# Minibinder variants against a RusA family endodeoxyribonuclease

The site on the RusA family crossover junction endodeoxyribonuclease from *Phascolarctobacterium* poses a mixed chemical problem. Aromatic and aliphatic side chains lie among acidic and basic ones, so a binder has to cover nonpolar surface without stranding charges away from water.

Target sequence: MNKLKFTVPGEPCAQGRPRFTTRGGYAQAVDPAKSRNQKAFIRYIATDAAKRQGWNYTDKALSVEITAVLSVPKSKPKKWKKAALEGGVRPTKKPDCDNIFKLITDAMSGVIYADDKQIVSCSVRKVYGEEPYTEVQIKEMLTNE

Starting minibinder, 72 residues: QNPLFRKRKFRLYVYYRGELREFKILKILKQYADKDGNFVAEMIGIDKDGKIYEIKATASEKEVKFELKLLN

Structure prediction before any mutation:
Amino acid sequence: MNKLKFTVPGEPCAQGRPRFTTRGGYAQAVDPAKSRNQKAFIRYIATDAAKRQGWNYTDKALSVEITAVLSVPKSKPKKWKKAALEGGVRPTKKPDCDNIFKLITDAMSGVIYADDKQIVSCSVRKVYGEEPYTEVQIKEMLTNE
Amino acid sequence: QNPLFRKRKFRLYVYYRGELREFKILKILKQYADKDGNFVAEMIGIDKDGKIYEIKATASEKEVKFELKLLN
Repeated sequence: MNKLKFTVPGEPCAQGRPRFTTRGGYAQAVDPAKSRNQKAFIRYIATDAAKRQGWNYTDKALSVEITAVLSVPKSKPKKWKKAALEGGVRPTKKPDCDNIFKLITDAMSGVIYADDKQIVSCSVRKVYGEEPYTEVQIKEMLTNE
Repeated sequence: QNPLFRKRKFRLYVYYRGELREFKILKILKQYADKDGNFVAEMIGIDKDGKIYEIKATASEKEVKFELKLLN
């Protein structure tokens, strides 16, 4: 029943390192402005996809699959670029898979699901492609999954 | 050839001037943070009538705003 798939266009981004501040007399973790504002874009796309695909906001166990497609570096030789597009070369550079996961799941928290602790299974993979994007698939876990 | 990596087509739904507009995104031109810290994505999209637009999405903490420019 409950399955959602959406695509965020553009170069895959990752959660930046939180900064700590003492404003208000307490230490607080603050996300960099770039990460916060990109989360708003991701949230917009996810929310719209949820409406169109009939996804219901849920507090149940979920699985999340993310494929981050990076653009092929412009400076590489033509043979290298072809190999990258065919899956013969994989991206071994920033952003890291865990940071990609964090950005995407933080963006969805509170709008697609209540809390990211609901995610009981996840995967993130990085590949090259002609166009950069991030594909996200979310589904409710069935009993024997 | 991997169809997932070579035949990437995705749609963006844009609320613009009170209307829901649908675009098939053809290309990402730029993504960056502007001087106010907003996330900006500039894209090329095609609507259902075959018209080509430059689409600028500007995201802040609360909202995403769009500007459309017909390119023909």

All structures and binding effects here are computed, not measured. Each mutant is built from and compared with the parent, meaning the best design so far.

## p.Tyr13Pro

Proline replaces Tyr13 in the first strand of the starting design, which has no reliable placement on the target. The change is expected to enhance affinity greatly, and this mutant becomes the parent. Pro13 rests against target Asp48, and its backbone hydrogen-bonds to target Tyr44. Its compact ring may hold the backbone in a shape that suits this helix.

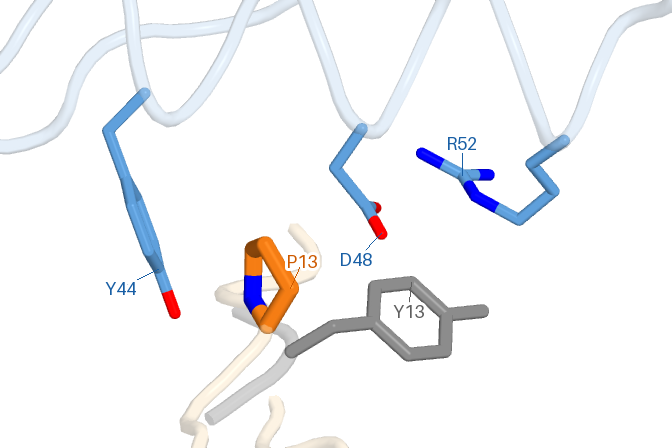
Binder p.Tyr13Pro, with the old side chain gray, the new one orange, and target Tyr44, Asp48 and Arg52 blue. These views use one predicted model apiece and draw its polar contacts as dashes; the description keeps to bonds found in a majority of the models.

## p.Ile28Arg and p.Gly37Tyr

Binder Ile28, in strand 2, covers target Pro9, Gly10 and Pro132 and makes a backbone hydrogen bond to Glu131. Binder Gly37, in strand 3, bonds similarly to target Asn37. Together the changes are predicted to be very harmful. Arg28 retains only target Gly10, while Tyr37 keeps its bond and adds target Ala33. Binder Lys27 and Met43 also lose contacts. Lost nonpolar packing is a plausible cause, though neither change is isolated.

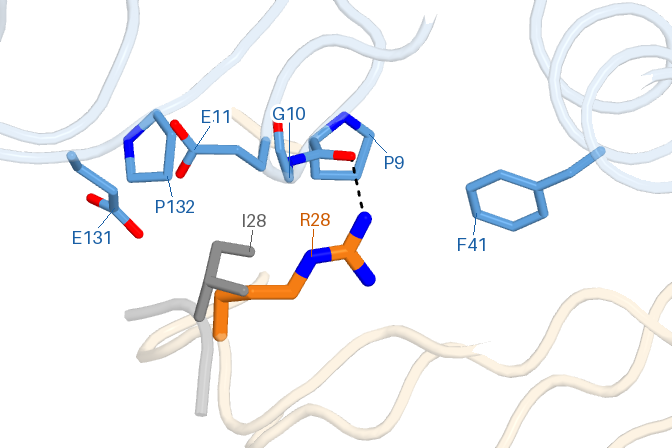
Binder p.Ile28Arg with target Pro9, Gly10, Glu131 and Pro132.

## p.Ala57Gly

Binder Ala57, in strand 4, grazes target Phe41. Removing its methyl group is expected to reduce affinity sharply. Gly57 makes no lasting contact, and its flexibility may weaken the strand.

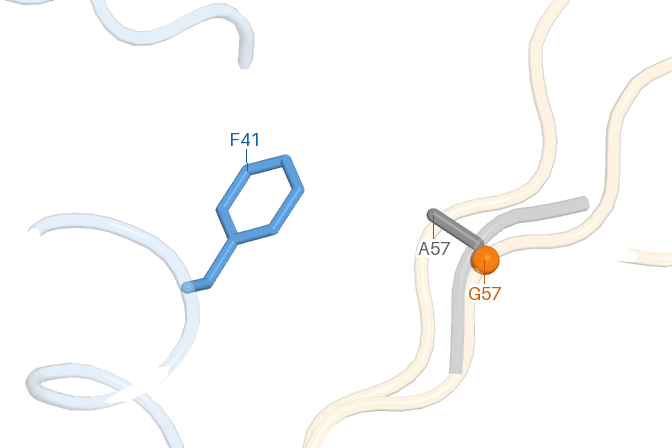
Binder p.Ala57Gly beside target Phe41.

## p.Glu61Arg

Binder loop residue Glu61 lies against target Arg36 in a salt bridge, and its backbone bonds to target Asn37. Reversing the charge is predicted to be very harmful. Arg61 preserves the packing and backbone bond but brings two positive charges together, so repulsion probably replaces attraction.

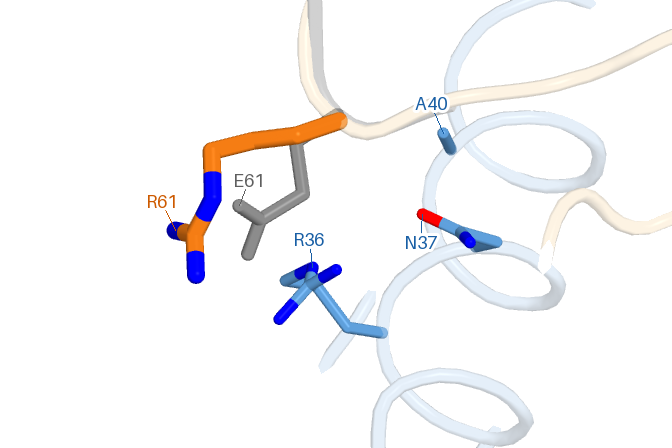
Binder p.Glu61Arg with target Arg36, Asn37 and Ala40.

## p.Val14Ile

In strand 1, binder Val14 only brushes target Tyr44. A large reduction in affinity is expected with isoleucine. Its own contact stays marginal, but binder Leu12 and Tyr15 lose their packing against target Phe41 and Tyr44, respectively. The added bulk may displace these neighbours.

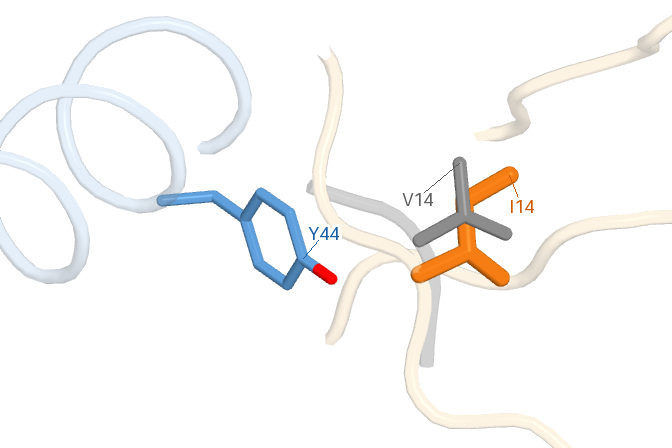
Binder p.Val14Ile near target Tyr44.

## p.Ile25Val and p.Asn38Thr

Binder Ile25, in strand 2, has no consistent target contact, and Asn38, in strand 3, just reaches target Asn37. The pair is predicted to be helpful, and both changes enter the parent. Val25 now meets target Pro9, which binder Met43 leaves, while Thr38 remains peripheral. Binder Ala33 gains contact with target Lys34. Both new residues suit strands and may settle the sheet, but their contributions cannot be separated.

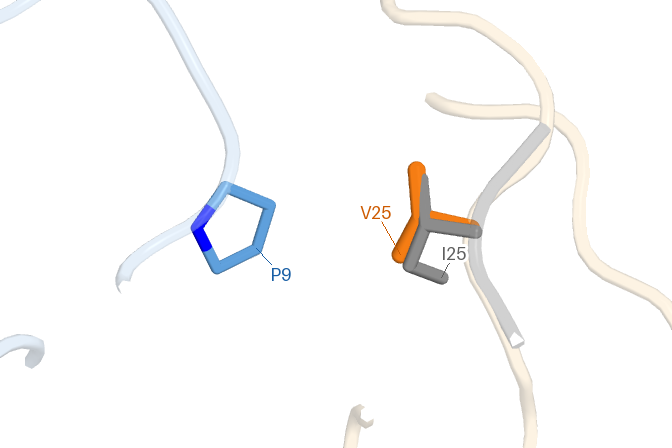
Binder p.Ile25Val beside target Pro9.

## p.Ala59Phe

Binder Ala59, in strand 4, sits against target Phe41. Phenylalanine here is predicted to be very harmful. The mutant cannot be placed with confidence, suggesting that the ring is too large for the space.

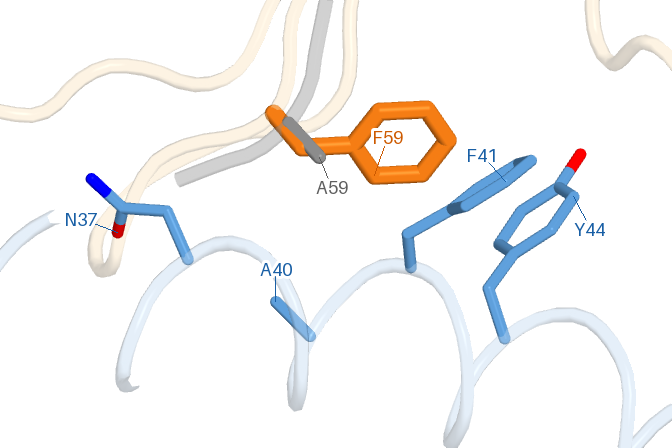
Binder p.Ala59Phe with target Asn37, Ala40, Phe41 and Tyr44.

## p.Pro13Tyr

The parent's Pro13 contacts target Tyr44, Ile45 and Asp48, with a backbone bond to Tyr44. Restoring tyrosine is expected to reduce affinity greatly. Tyr13 lies against target Arg52 instead, and the binder shifts. Its Arg11 loses a salt bridge to target Asp48, while its Arg8 gains one to target Glu135. Tyrosine seems unable to match proline's close fit to the helix.

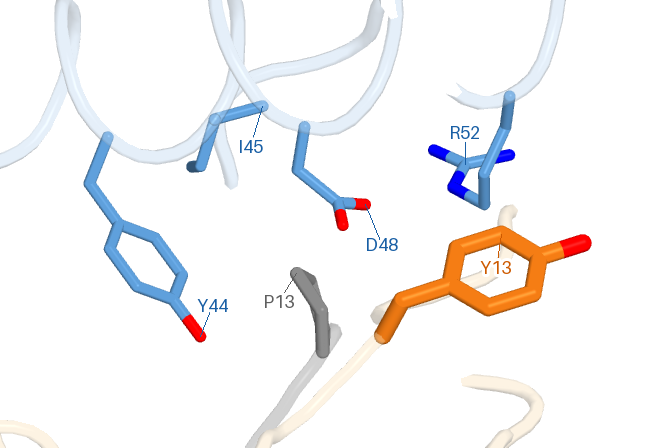
Binder p.Pro13Tyr with target Tyr44, Ile45, Asp48 and Arg52.

## p.Pro13His and p.Glu61Gln

Histidine replaces binder Pro13 against target Tyr44, Ile45 and Asp48, and glutamine replaces the acid paired with target Arg36. This combination is predicted to be very harmful. No dependable binding arrangement emerges, so the lost proline, the lost charge or both could be responsible.

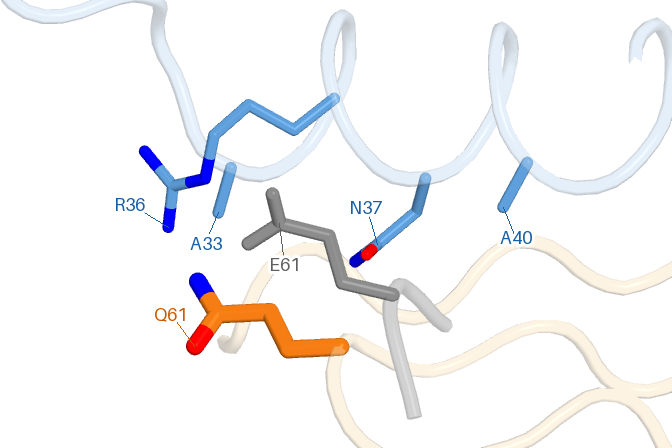
Binder p.Glu61Gln, overlaid on the parent's pose, with target Ala33, Arg36, Asn37 and Ala40.

## p.Ala59Val

Valine adds two methyl groups where binder Ala59 meets target Phe41. The change is expected to reduce affinity. Val59 touches both target Ala40 and Phe41, but binder Val64 loses Phe41, and binder Tyr15 loses its backbone bond to target Tyr44. Extra bulk may prop the surfaces apart, less severely than with phenylalanine.

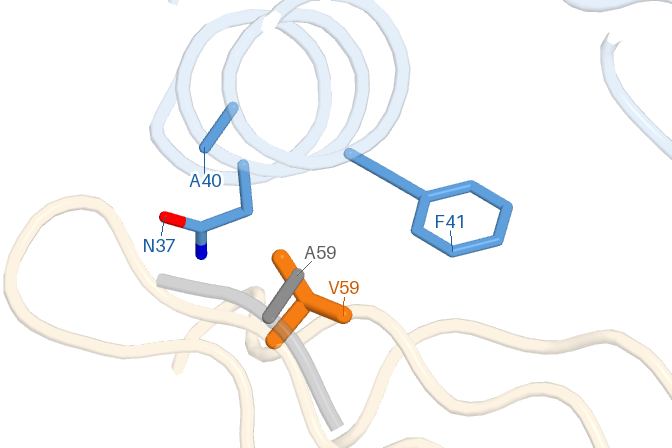
Binder p.Ala59Val with target Asn37, Ala40 and Phe41.

## p.Pro13Tyr and p.Lys35Asp

This mutant changes binder Pro13, seated on target Tyr44, Ile45 and Asp48, and binder Lys35, a loop residue without a regular target partner. Affinity is expected to be much reduced. Tyr13 keeps the backbone bond to target Tyr44 but leans on Arg52, and binder Arg11 again loses its salt bridge. Asp35 stays unengaged. Tyrosine alone could account for the outcome.

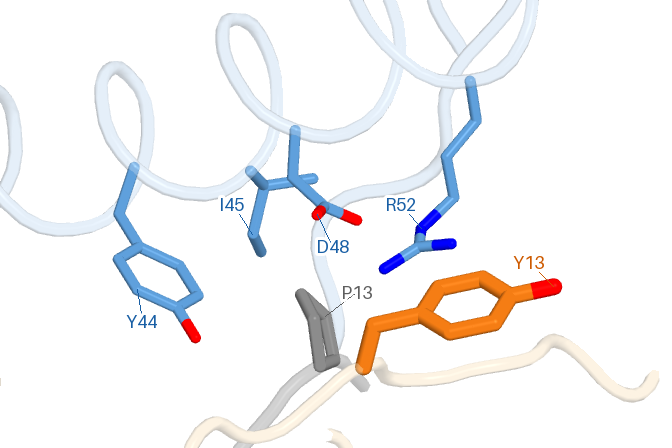
Binder p.Pro13Tyr near target Tyr44, Ile45, Asp48 and Arg52.

## p.Pro13Tyr and p.Asp36Lys

The same proline change accompanies a charge reversal at binder loop residue Asp36, which skims target Ala33 and Asn37. The pair is predicted to be very harmful. Lys36 keeps those light contacts. Tyr13 retains the backbone bond and touches target Asp48 and Arg52, but not the packing on Tyr44 and Ile45. That loss recurs in each p.Pro13Tyr mutant, suggesting that the bond alone is insufficient.

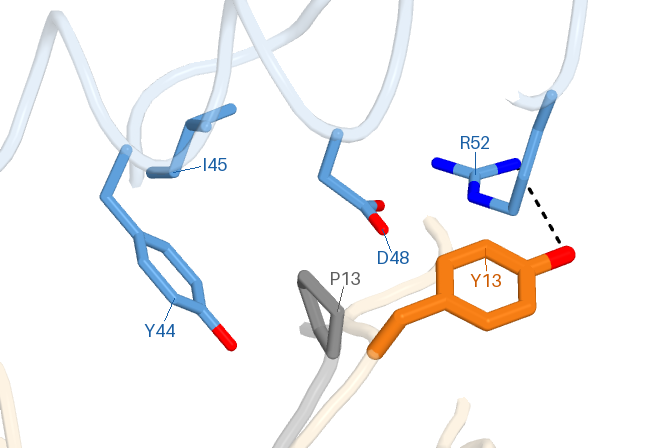
Binder p.Pro13Tyr alongside target Tyr44, Ile45, Asp48 and Arg52.

## p.Glu61Tyr

Tyrosine replaces binder Glu61, the salt-bridge partner of target Arg36. It is expected to reduce affinity steeply. Only the backbone bond to target Asn37 survives. Because a neutral residue also fares poorly, the pairing with Arg36 probably matters beyond simply avoiding repulsion.

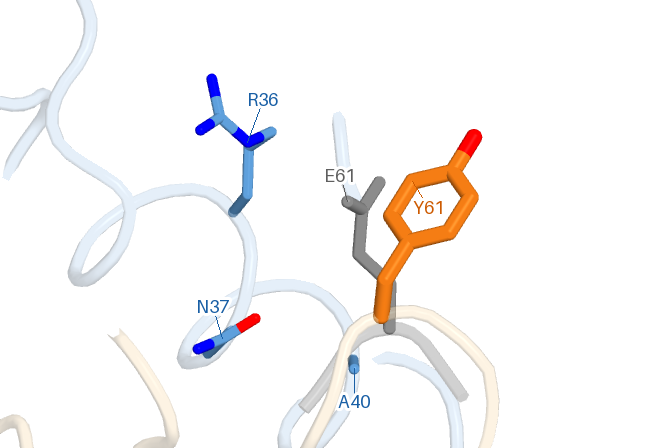
Binder p.Glu61Tyr with target Arg36, Asn37 and Ala40.

## p.Tyr15Lys

Binder Tyr15, in strand 1, lies along target Tyr44 and bonds to it through the backbone. Lysine is predicted to be harmless but no improvement, so the parent stays. Both contacts persist, perhaps because lysine's methylene chain can stand in for the ring.

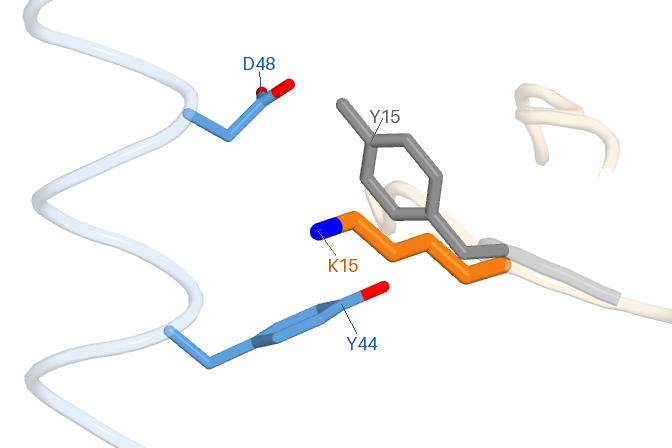
Binder p.Tyr15Lys with target Tyr44 and Asp48.

## p.Arg11Trp and p.Phe66Leu

Binder Arg11, in strand 1, pairs with target Asp48 while touching the like-charged Arg52. Binder Phe66, in strand 5, contacts target Tyr44. Changing both is predicted to be harmful. Trp11 only grazes target Thr7 and Arg52, whereas Leu66 keeps its contact. Binder Tyr15 trades its backbone bond to target Tyr44 for a hydrogen bond to Asp48. Either the lost salt bridge or the smaller residue at 66 might contribute.

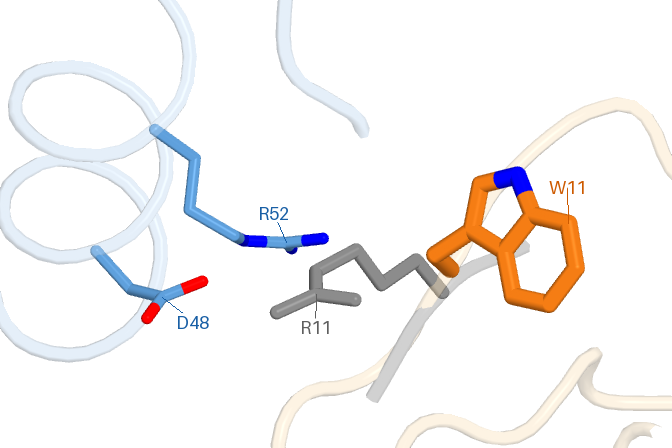
Binder p.Arg11Trp with target Asp48 and Arg52.

## p.Phe10Ala

Binder loop residue Phe10 rests on target Thr7 and Tyr133. Trimming it to alanine is expected to enhance affinity, and the change is kept. Ala10 meets target Pro9 and Tyr133, while binder Phe5 gains target Thr67 and Val127 and a backbone bond to Tyr133. The smaller residue may let the loop settle closer, outweighing the loss of binder Arg11's salt bridge.

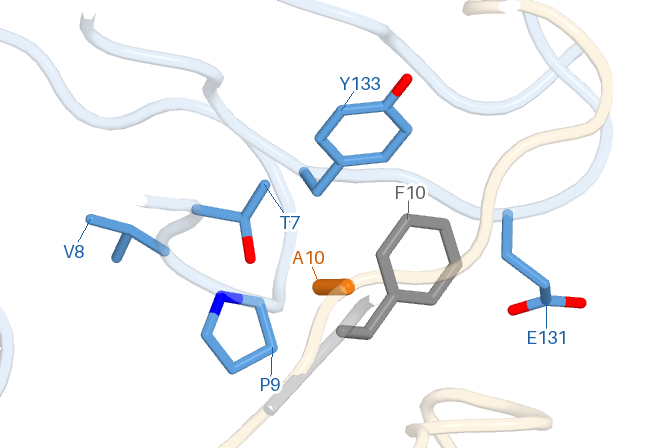
Binder p.Phe10Ala with target Thr7, Pro9 and Tyr133.

## What the predictions favor

The best design overall carries p.Phe10Ala, p.Tyr13Pro, p.Ile25Val and p.Asn38Thr. Its interface is confidently modelled, and its predicted binding is far better than that of the start.

Final sequence: QNPLFRKRKARLPVYYRGELREFKVLKILKQYADKDGTFVAEMIGIDKDGKIYEIKATASEKEVKFELKLLN

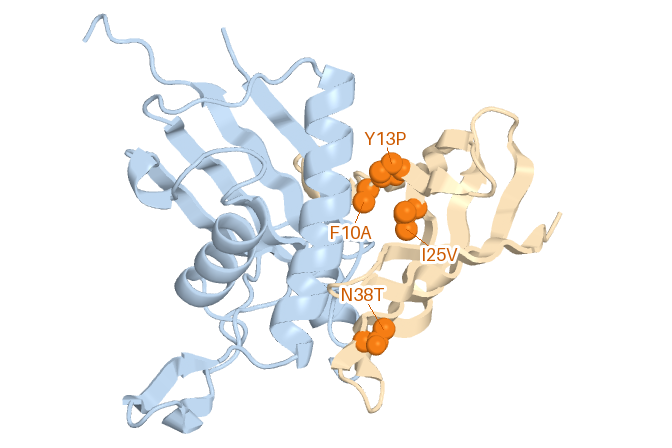
The final complex, with the target pale blue, the binder pale orange and side chains that differ from the start as orange spheres.

The predictions favor a close nonpolar fit around target Phe41 and Tyr44, supplied by binder Leu12, Pro13, Tyr15, Phe39, Ala59, Val64 and Phe66. In the binder they prefer proline at 13, valine at 14 and alanine at 57 and 59, while 15 also accepts lysine.

Around target Pro9, they favor aliphatic binder residues: Ala10 and, on evidence from paired changes only, Val25 and Ile28. Binder position 61 is best kept acidic to meet target Arg36, and binder Arg8 and Lys9 add salt bridges to target Glu135 and Glu130.

The binder features predicted to be worth avoiding are aromatic rings at 13, extra bulk at 10, 14 or 59, glycine at 57, and a neutral or positive side chain at 61.